# Binder variants against an HTH marR-type domain-containing protein

The target is an HTH marR-type domain-containing protein from Hymenobacteraceae.

Target sequence, possibly a single domain: MTLNKEFGISSFRNEWQKASLSILYTYGFLSNGYESFFKKHNLTTQQYNALRILRDQFPKPVSTSFLREKMMDKMSDASRLVSRLSAKGLVTVTQNPSDKRLVNILISAEGQKLCNEIDADLHNLDALLKGLSEEEALTLIELLAKARASILRQTNEEVETAVESVNA

Starting minibinder sequence: MTEEEIEEIEERLEEIWLRLEDLVMQMLAVRKQMRDAAEDADSPEDPEYKKKDAKLKKELKKIREEFERLWAEGAELEEILKQQ

Modelled complex:
Amino acid sequence: MTLNKEFGISSFRNEWQKASLSILYTYGFLSNGYESFFKKHNLTTQQYNALRILRDQFPKPVSTSFLREKMMDKMSDASRLVSRLSAKGLVTVTQNPSDKRLVNILISAEGQKLCNEIDADLHNLDALLKGLSEEEALTLIELLAKARASILRQTNEEVETAVESVNA
Amino acid sequence: MTEEEIEEIEERLEEIWLRLEDLVMQMLAVRKQMRDAAEDADSPEDPEYKKKDAKLKKELKKIREEFERLWAEGAELEEILKQQ
């Protein structure tokens, strides 16, 4: 007798579990495609994201804290990311003459050229998903939004239910 | 199909889906190691980075191949049970 039958647990998973595995597995392929694309330009995805932010602010220099706030991945070591970009000659870091505690980060001419070259090549990133029709891509976007909303609601409901059981 | 044969298929399906969850977690861990190695490297031509990247790609390939085999087996077994 299997543990599944002894405890009344289904021997099958369900369509929601399959969807979860499909999303996680597909994320792996998409993530690899992004890293492979930027590797051809001698960058990581995070390095490109930082360069894009700096180019959008050019000619205005930015601080490390501004860069951290604008990046989607809140890395704990934004200074290390900037140091790596500086070592590649893609940004210039100077001390703020009015406040020595602050740095001014500015995209270099080489960094701007690289961003422009990458922008011209971005259709190869988009091609990763062009096995989907445009309508299919829009449907996927909608379904993923629903999934995120469901995940958030379920997490909040479990917390609220546990509080209610303790207070009852 | 006999009740025993159905039960054997159901047991195999449980094993498959548990393994698929484990493989996805392994894949995410390997991909994180690949990203961390890329961030740590001075360039993609760094010999130590290339060696680590190649090893991790080989691990990832093994995980992917097992995942796809088990996914296909699971789908086939589920179709068999659906037809009962």
């Amino acid at each position: 007798m299997t543990l599944n039958k002894e405890f009344g647990i289904s021997s099958f998973r369900n369509e929601w579990q399959k969807a979860s595995l499909s999303i996680l597995y597909t994320y792996g392929f998409l993530s690899n495609g992004y890293e492979s694309f930027f590797k051809k330009h001698n960058l990581t995805t995070q390095q490109y994201n930082a360069l894009r932010i700096l180019r959008d602010q050019f000619p205005k220099p930015v601080s490390t804290s501004f860069l951290r706030e604008k990046m989607m991945d809140k890395m704990s070591d934004a200074s290390r990311l900037v140091s790596r970009l500086s070592a590649k000659g893609l940004v210039t870091v100077t001390q703020n003459p009015s406040d020595k505690r602050l740095v001014n980060i500015l995209i270099s001419a080489e960094g701007q050229k690289l961003c422009n070259e990458i922008d011209a090549d971005l259709h190869n990133l988009d091609a990763l998903l062009k096995g989907l029709s445009e309508e299919e891509a829009l449907t996927l976007i909608e379904l993923l939004a629903k999934a995120r909303a469901s995940i958030l609601r379920q997490t909040n409901e479990e917390v609220e239910t546990a509080v209610e059981s303790v207070n009852a | 199909m006999t009740e025993e044969e159905i039960e054997e298929i159901e047991e195999r399906l449980e094993e498959i889906w548990l393994r698929l969850e484990d493989l996805v977690m392994q894949m995410l861990a390997v991909r994180k190691q690949m990203r961390d190695a890329a961030e740590d490297a001075d360039s993609p031509e760094d010999p130590e980075y290339k060696k680590k990247d190649a090893k991790l790609k080989k691990e990832l390939k093994k995980i992917r191949e097992e995942f796809e085999r088990l996914w296909a087996e699971g789908a086939e077994l589920e179709e068999i049970l659906k037809q009962q």

All structures and binding outcomes here are computational predictions, and none has been measured.

Step 1. L13Q and D53K alter both binder helices. Leu13, on helix 1, rests against target Phe12, while Asp53, on helix 2, forms a salt bridge with target Lys39. Taken together, they are predicted to disfavor binding, so the start remains the working design. The variant cannot be placed reliably. Lost hydrophobic contact and repulsion between lysines are both plausible causes.

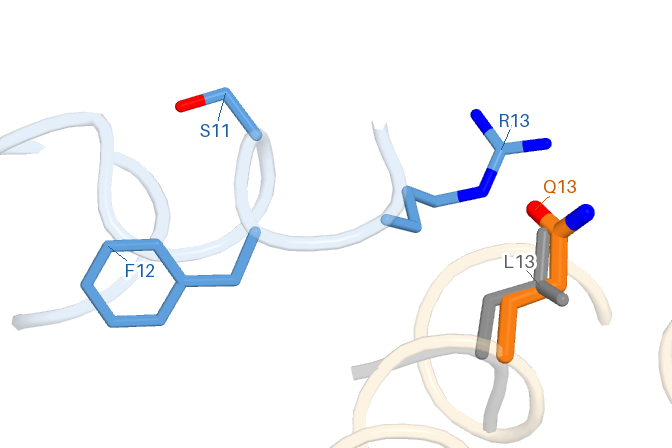
L13Q is shown with the old side chain in gray, the new one in orange, and target Ser11, Phe12 and Arg13 in blue. Here and below, any dashes link polar atoms that lie close in one sampled model; some don't hold up in repeat predictions, and the text doesn't count them.

Step 2. W17S replaces a helix 1 tryptophan lying against target Arg13, Lys18 and Leu21. It pushes predicted binding downward, and no dependable bound arrangement emerges. Serine is probably too small and polar to cover the surface beneath the indole ring.

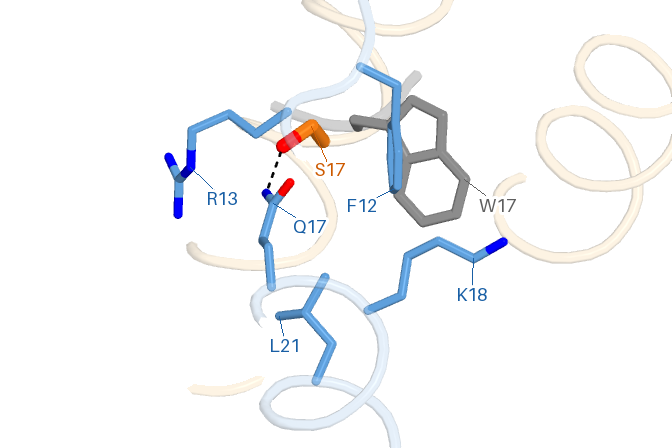
W17S is shown with target Arg13, Lys18 and Leu21.

Step 3. E10Y and D40Q sit toward opposite ends of helix 1. Glu10 grazes target Lys5, while Asp40 pairs with target Arg80 and shares a backbone hydrogen bond with target Arg84. The variant is expected to grip less firmly than the working design. Its placement is uncertain, but neutralizing Asp40 would sacrifice a salt bridge.

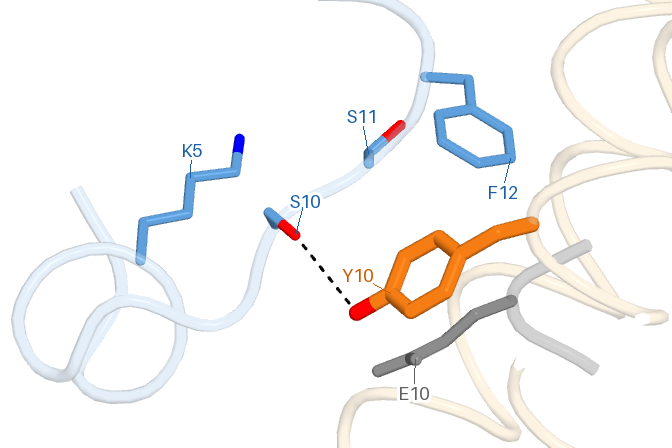
E10Y is shown with target Lys5, Ser11 and Phe12.

Step 4. D42Q changes a loop aspartate paired with target Arg84, and F67R changes a helix 2 ring resting on target Tyr25. The modelled interaction becomes much weaker, with no trustworthy geometry to inspect. Losing the charge pair, the aromatic packing or both could be responsible.

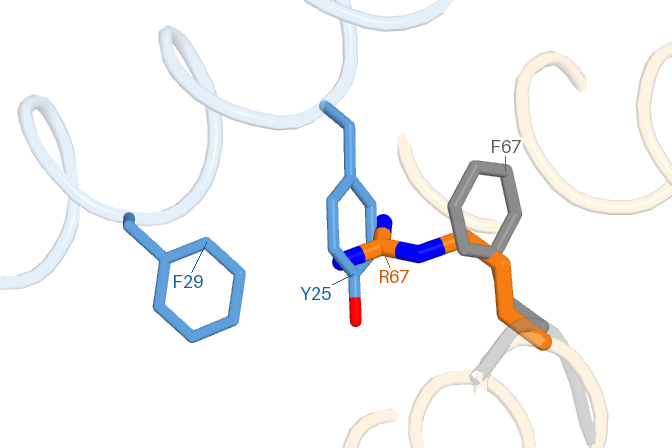
F67R, overlaid on the earlier design's pose, is shown with target Tyr25 and Phe29.

Step 5. E10R and R31Y replace the peripheral Glu10 and a helix 1 arginine lying over target Gly28. The predicted verdict is steady binding, and neither is kept. Binder Arg10 finds no lasting partner, while Tyr31 covers target Gly28 and hydrogen-bonds to its backbone. Binder Arg64 also engages target Tyr25, so added contacts need not bring a gain.

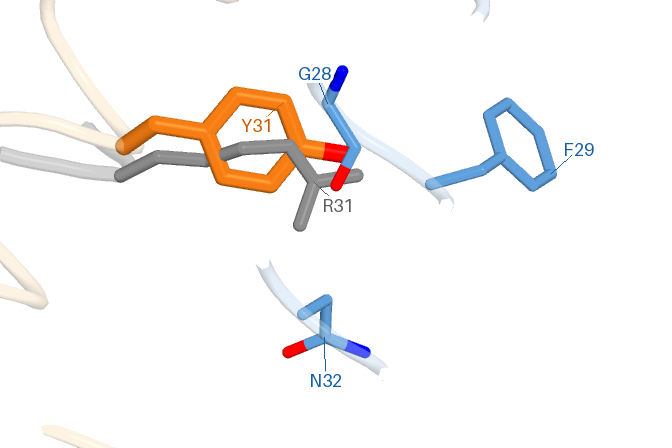
R31Y is shown with target Gly28, Phe29 and Asn32.

Step 6. M25V alters a helix 1 methionine brushing target Leu24, and W71K a helix 2 tryptophan lying along target Lys18. Together they appear to disfavor binding in the model. No reliable complex results, but trading a broad ring for a positive charge beside a lysine is a likely liability.

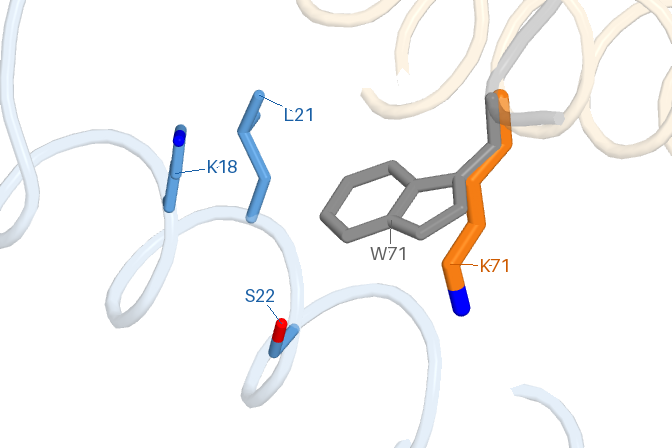
W71K is shown with target Lys18, Leu21 and Ser22.

Step 7. E7Y and E10Y replace helix 1 glutamates that skim target Lys5, with Glu7 also near target Thr2. Predicted binding basically stays put, and neither is retained. The tyrosines meet target Leu3 and Asn4, while binder Glu21 and Pro44 lose contacts. Tolerance of E10Y here points toward D40Q as the problem in step 3.

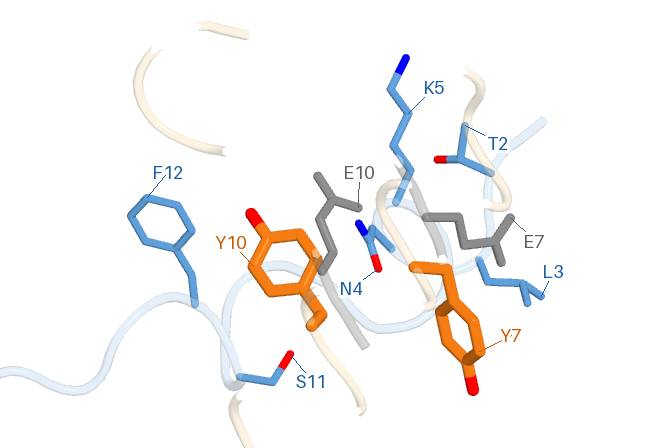
E7Y and E10Y are shown with target Thr2, Leu3, Asn4 and Lys5.

Step 8. E10R comes with M34A, which shortens a helix 1 residue just reaching target Asn32. The variant is expected to grip about as firmly as the working design, which stays unchanged. Neither new side chain holds a contact, suggesting that both positions contribute little.

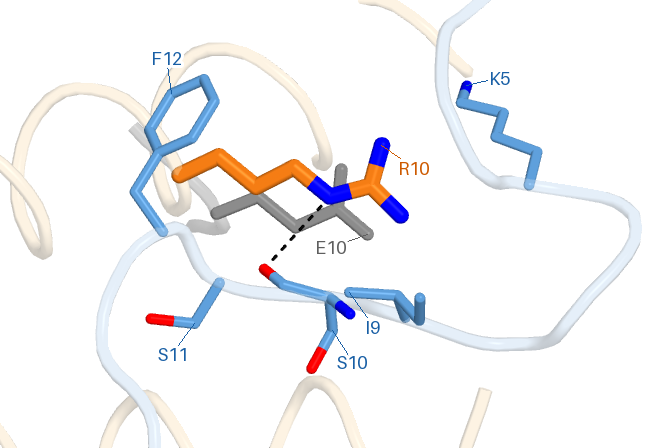
E10R is shown with target Lys5, Ile9 and Phe12.

Step 9. M27Q puts an amide on helix 1 where methionine touches target Tyr25 and Gly28. The computed interaction is neither stronger nor weaker, and the substitution is set aside. Binder Gln27 still meets target Tyr25, perhaps because it is similar in length to methionine, though binder Glu21, Tyr49 and Glu68 lose contacts.

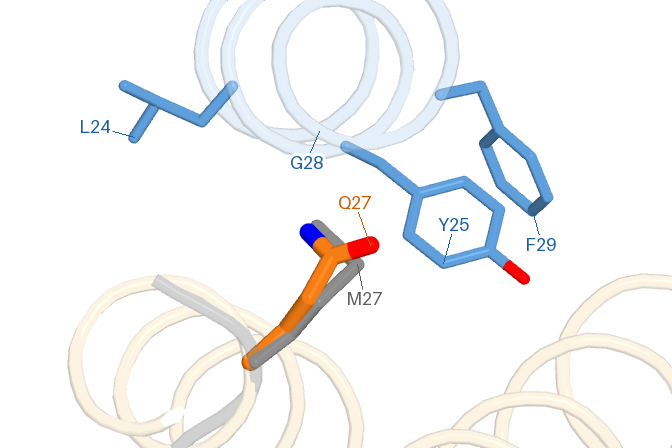
M27Q is shown with target Leu24, Tyr25 and Gly28.

Step 10. E7K and E10R reverse both binder charges near target Lys5. The predicted verdict is no real change, so the start is still the working design. Binder Lys7 has no stable partner and Arg10 only brushes target Phe12. Charge seems to matter little at this edge.

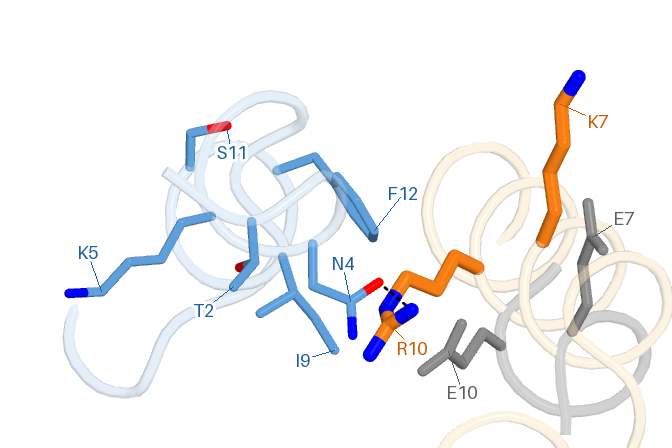
E7K and E10R are shown with target Thr2, Lys5 and Phe12.

Step 11. R31L and R35Q remove helix 1 arginines that contact target Gly28 and Glu35, respectively. Together they are predicted to favor binding, and both enter the working design. Binder Leu31 covers target Gly28, Gln35 has no persistent contact, and binder Arg64 now meets target Tyr25 and hydrogen-bonds to the Gly28 backbone. Leucine may suit the surface that glycine leaves exposed, but neither substitution is tested alone.

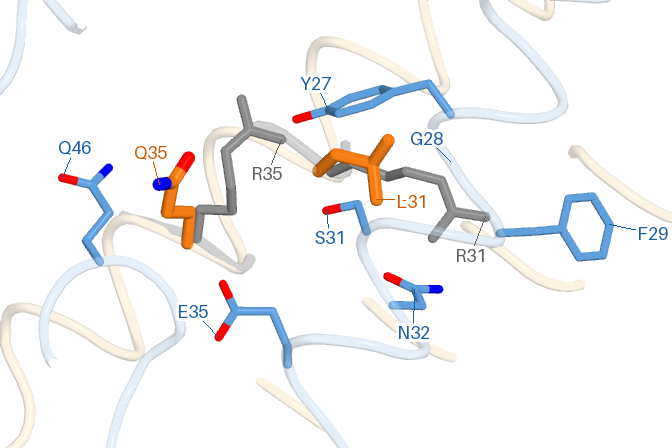
R31L and R35Q are shown with target Tyr27, Gly28, Ser31 and Glu35.

Step 12. M27Q returns in this new background, again replacing the methionine against target Tyr25 and Gly28. It pushes predicted binding upward and is carried forward. Binder Gln27 now hydrogen-bonds to the backbone of target Leu24 and Tyr25, and binder Arg64 adds a bond to target Asn32. Given the neutral result in step 9, the changes at binder positions 31 and 35 probably help the amide settle into a useful orientation.

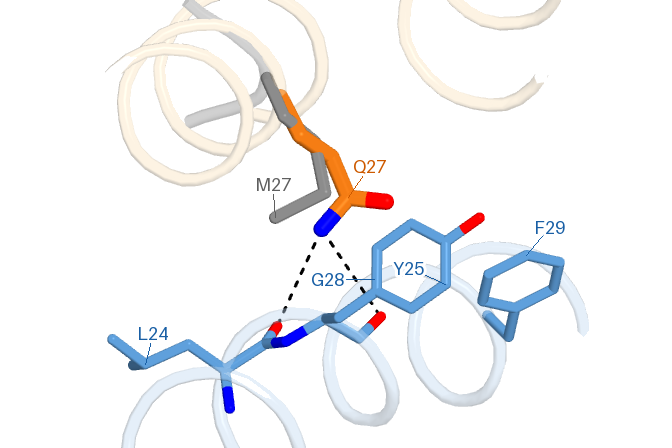
M27Q is shown with target Leu24, Tyr25, Gly28 and Phe29.

Step 13. D42Q removes the loop charge facing target Arg84. R64W replaces a helix 2 arginine that lies against target Tyr25 and Phe29 and hydrogen-bonds to target Asn32 and the Gly28 backbone. The variant is expected to grip far less firmly and is dropped. Binder Gln42 scarcely reaches target Arg84, while Trp64 keeps the packing but loses those hydrogen bonds. Either loss could matter, and D42Q also features in the large decline of step 4.

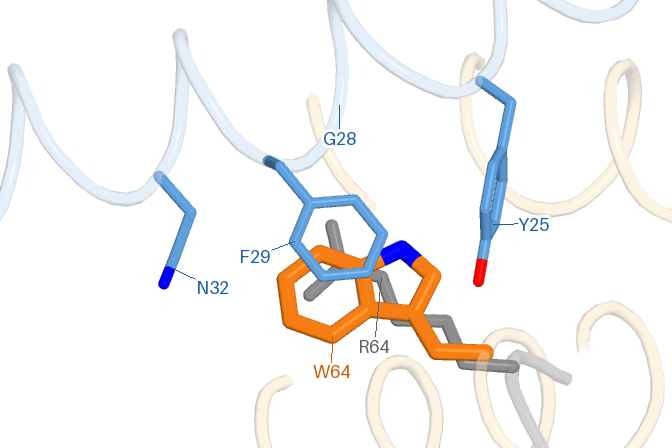
R64W is shown with target Tyr25, Gly28, Phe29 and Asn32.

Step 14. E14S shortens a helix 1 residue grazing target Phe12, while R64E reverses the charge of that same helix 2 arginine. Relative to the working design, the modelled interaction is weaker, and neither is kept. Binder Glu64 still touches target Phe29 but lacks the bonds to Gly28 and Asn32. A likely reason is that a carboxylate cannot replace arginine as a hydrogen-bond donor, although E14S may contribute.

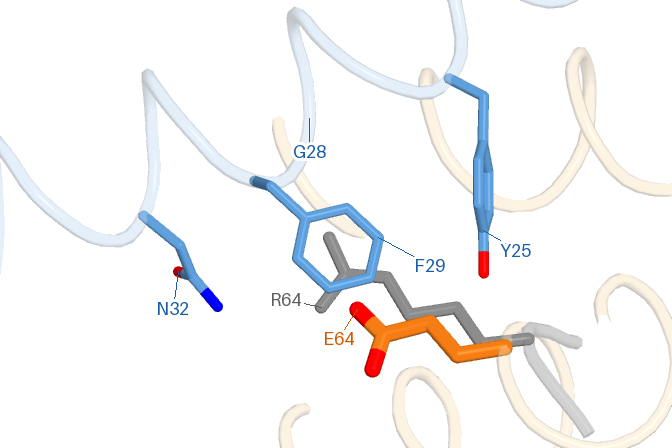
R64E is shown with target Tyr25, Gly28, Phe29 and Asn32.

Step 15. R64E now accompanies Y49F, which removes the hydroxyl from a helix 2 tyrosine hydrogen-bonded to target Lys39. The predicted verdict is much worse binding, and the pair is discarded. Binder Glu64 behaves as before, while Phe49 hardly contacts target Lys39. The steeper fall than in step 14 suggests that the hydroxyl matters.

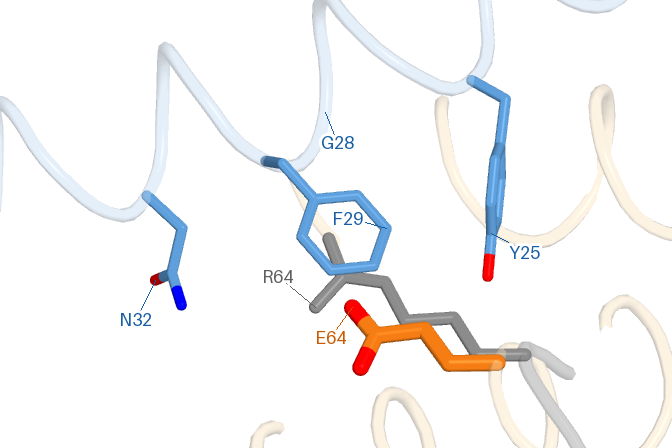
R64E is shown beside target Tyr25, Gly28, Phe29 and Asn32.

Step 16. P44F enlarges a loop residue touching target Lys39, and A54K changes a helix 2 alanine with no regular target contact. Together they are predicted to favor binding, and both are kept. Binder Phe44 spreads across target Lys39, Asn42 and Leu43, while Lys54 stays unengaged. Broader packing is the likelier explanation, though an indirect effect of the lysine cannot be excluded.

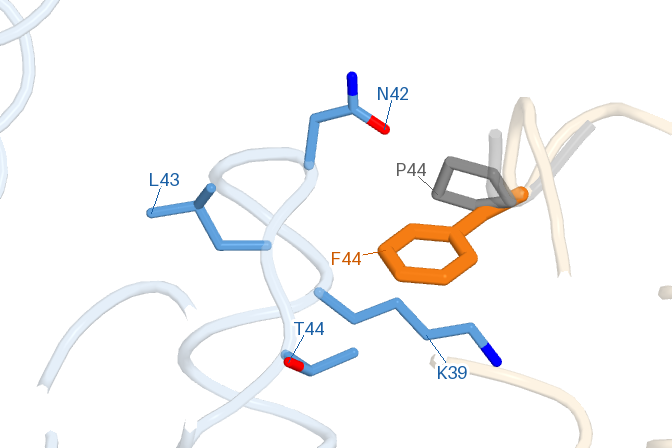
P44F is shown with target Lys39, Asn42, Leu43 and Thr44.

The best design overall carries M27Q, R31L, R35Q, P44F and A54K. It is predicted to bind far better than the start, with a confidently modelled interface.

Final sequence: MTEEEIEEIEERLEEIWLRLEDLVMQQLAVLKQMQDAAEDADSFEDPEYKKKDKKLKKELKKIREEFERLWAEGAELEEILKQQ

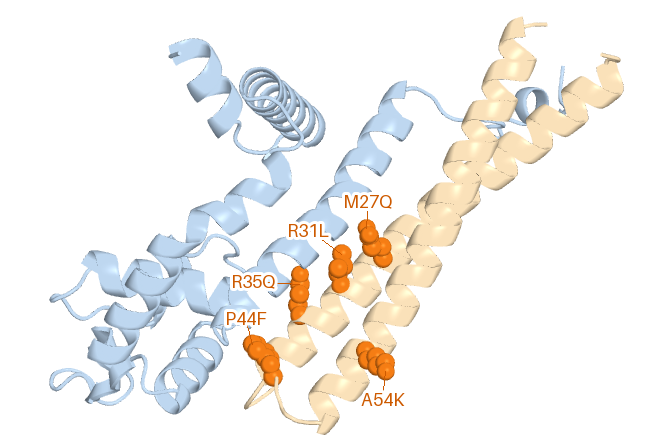
The final complex is shown with the target in pale blue, the binder in pale orange and the side chains that differ from the start as orange spheres.

The predictions favor large aromatic side chains along the target helix bearing Lys18, Leu21 and Tyr25. Binder Trp17 has the clearest support, while the evidence for Phe67 and Trp71 comes from paired substitutions. From target Leu24 to Asn32, they favor hydrogen-bond donors that reach the backbone, namely binder Gln27 and Arg64, in the company of Leu31 and Gln35.

Around the binder's loop, the favored pattern is acidic Asp40 and Asp42 facing target Arg80 and Arg84. Target Lys39 is best matched by binder Phe44's ring, Tyr49's hydroxyl and Asp53's negative charge. The models argue against shrinking binder Trp17, neutralizing Asp40 or Asp42, replacing Arg64 with tryptophan or glutamate, or putting positive charges at 53, 67 or 71. Binder positions 7, 10 and 34 appear tolerant but offer no predicted gain.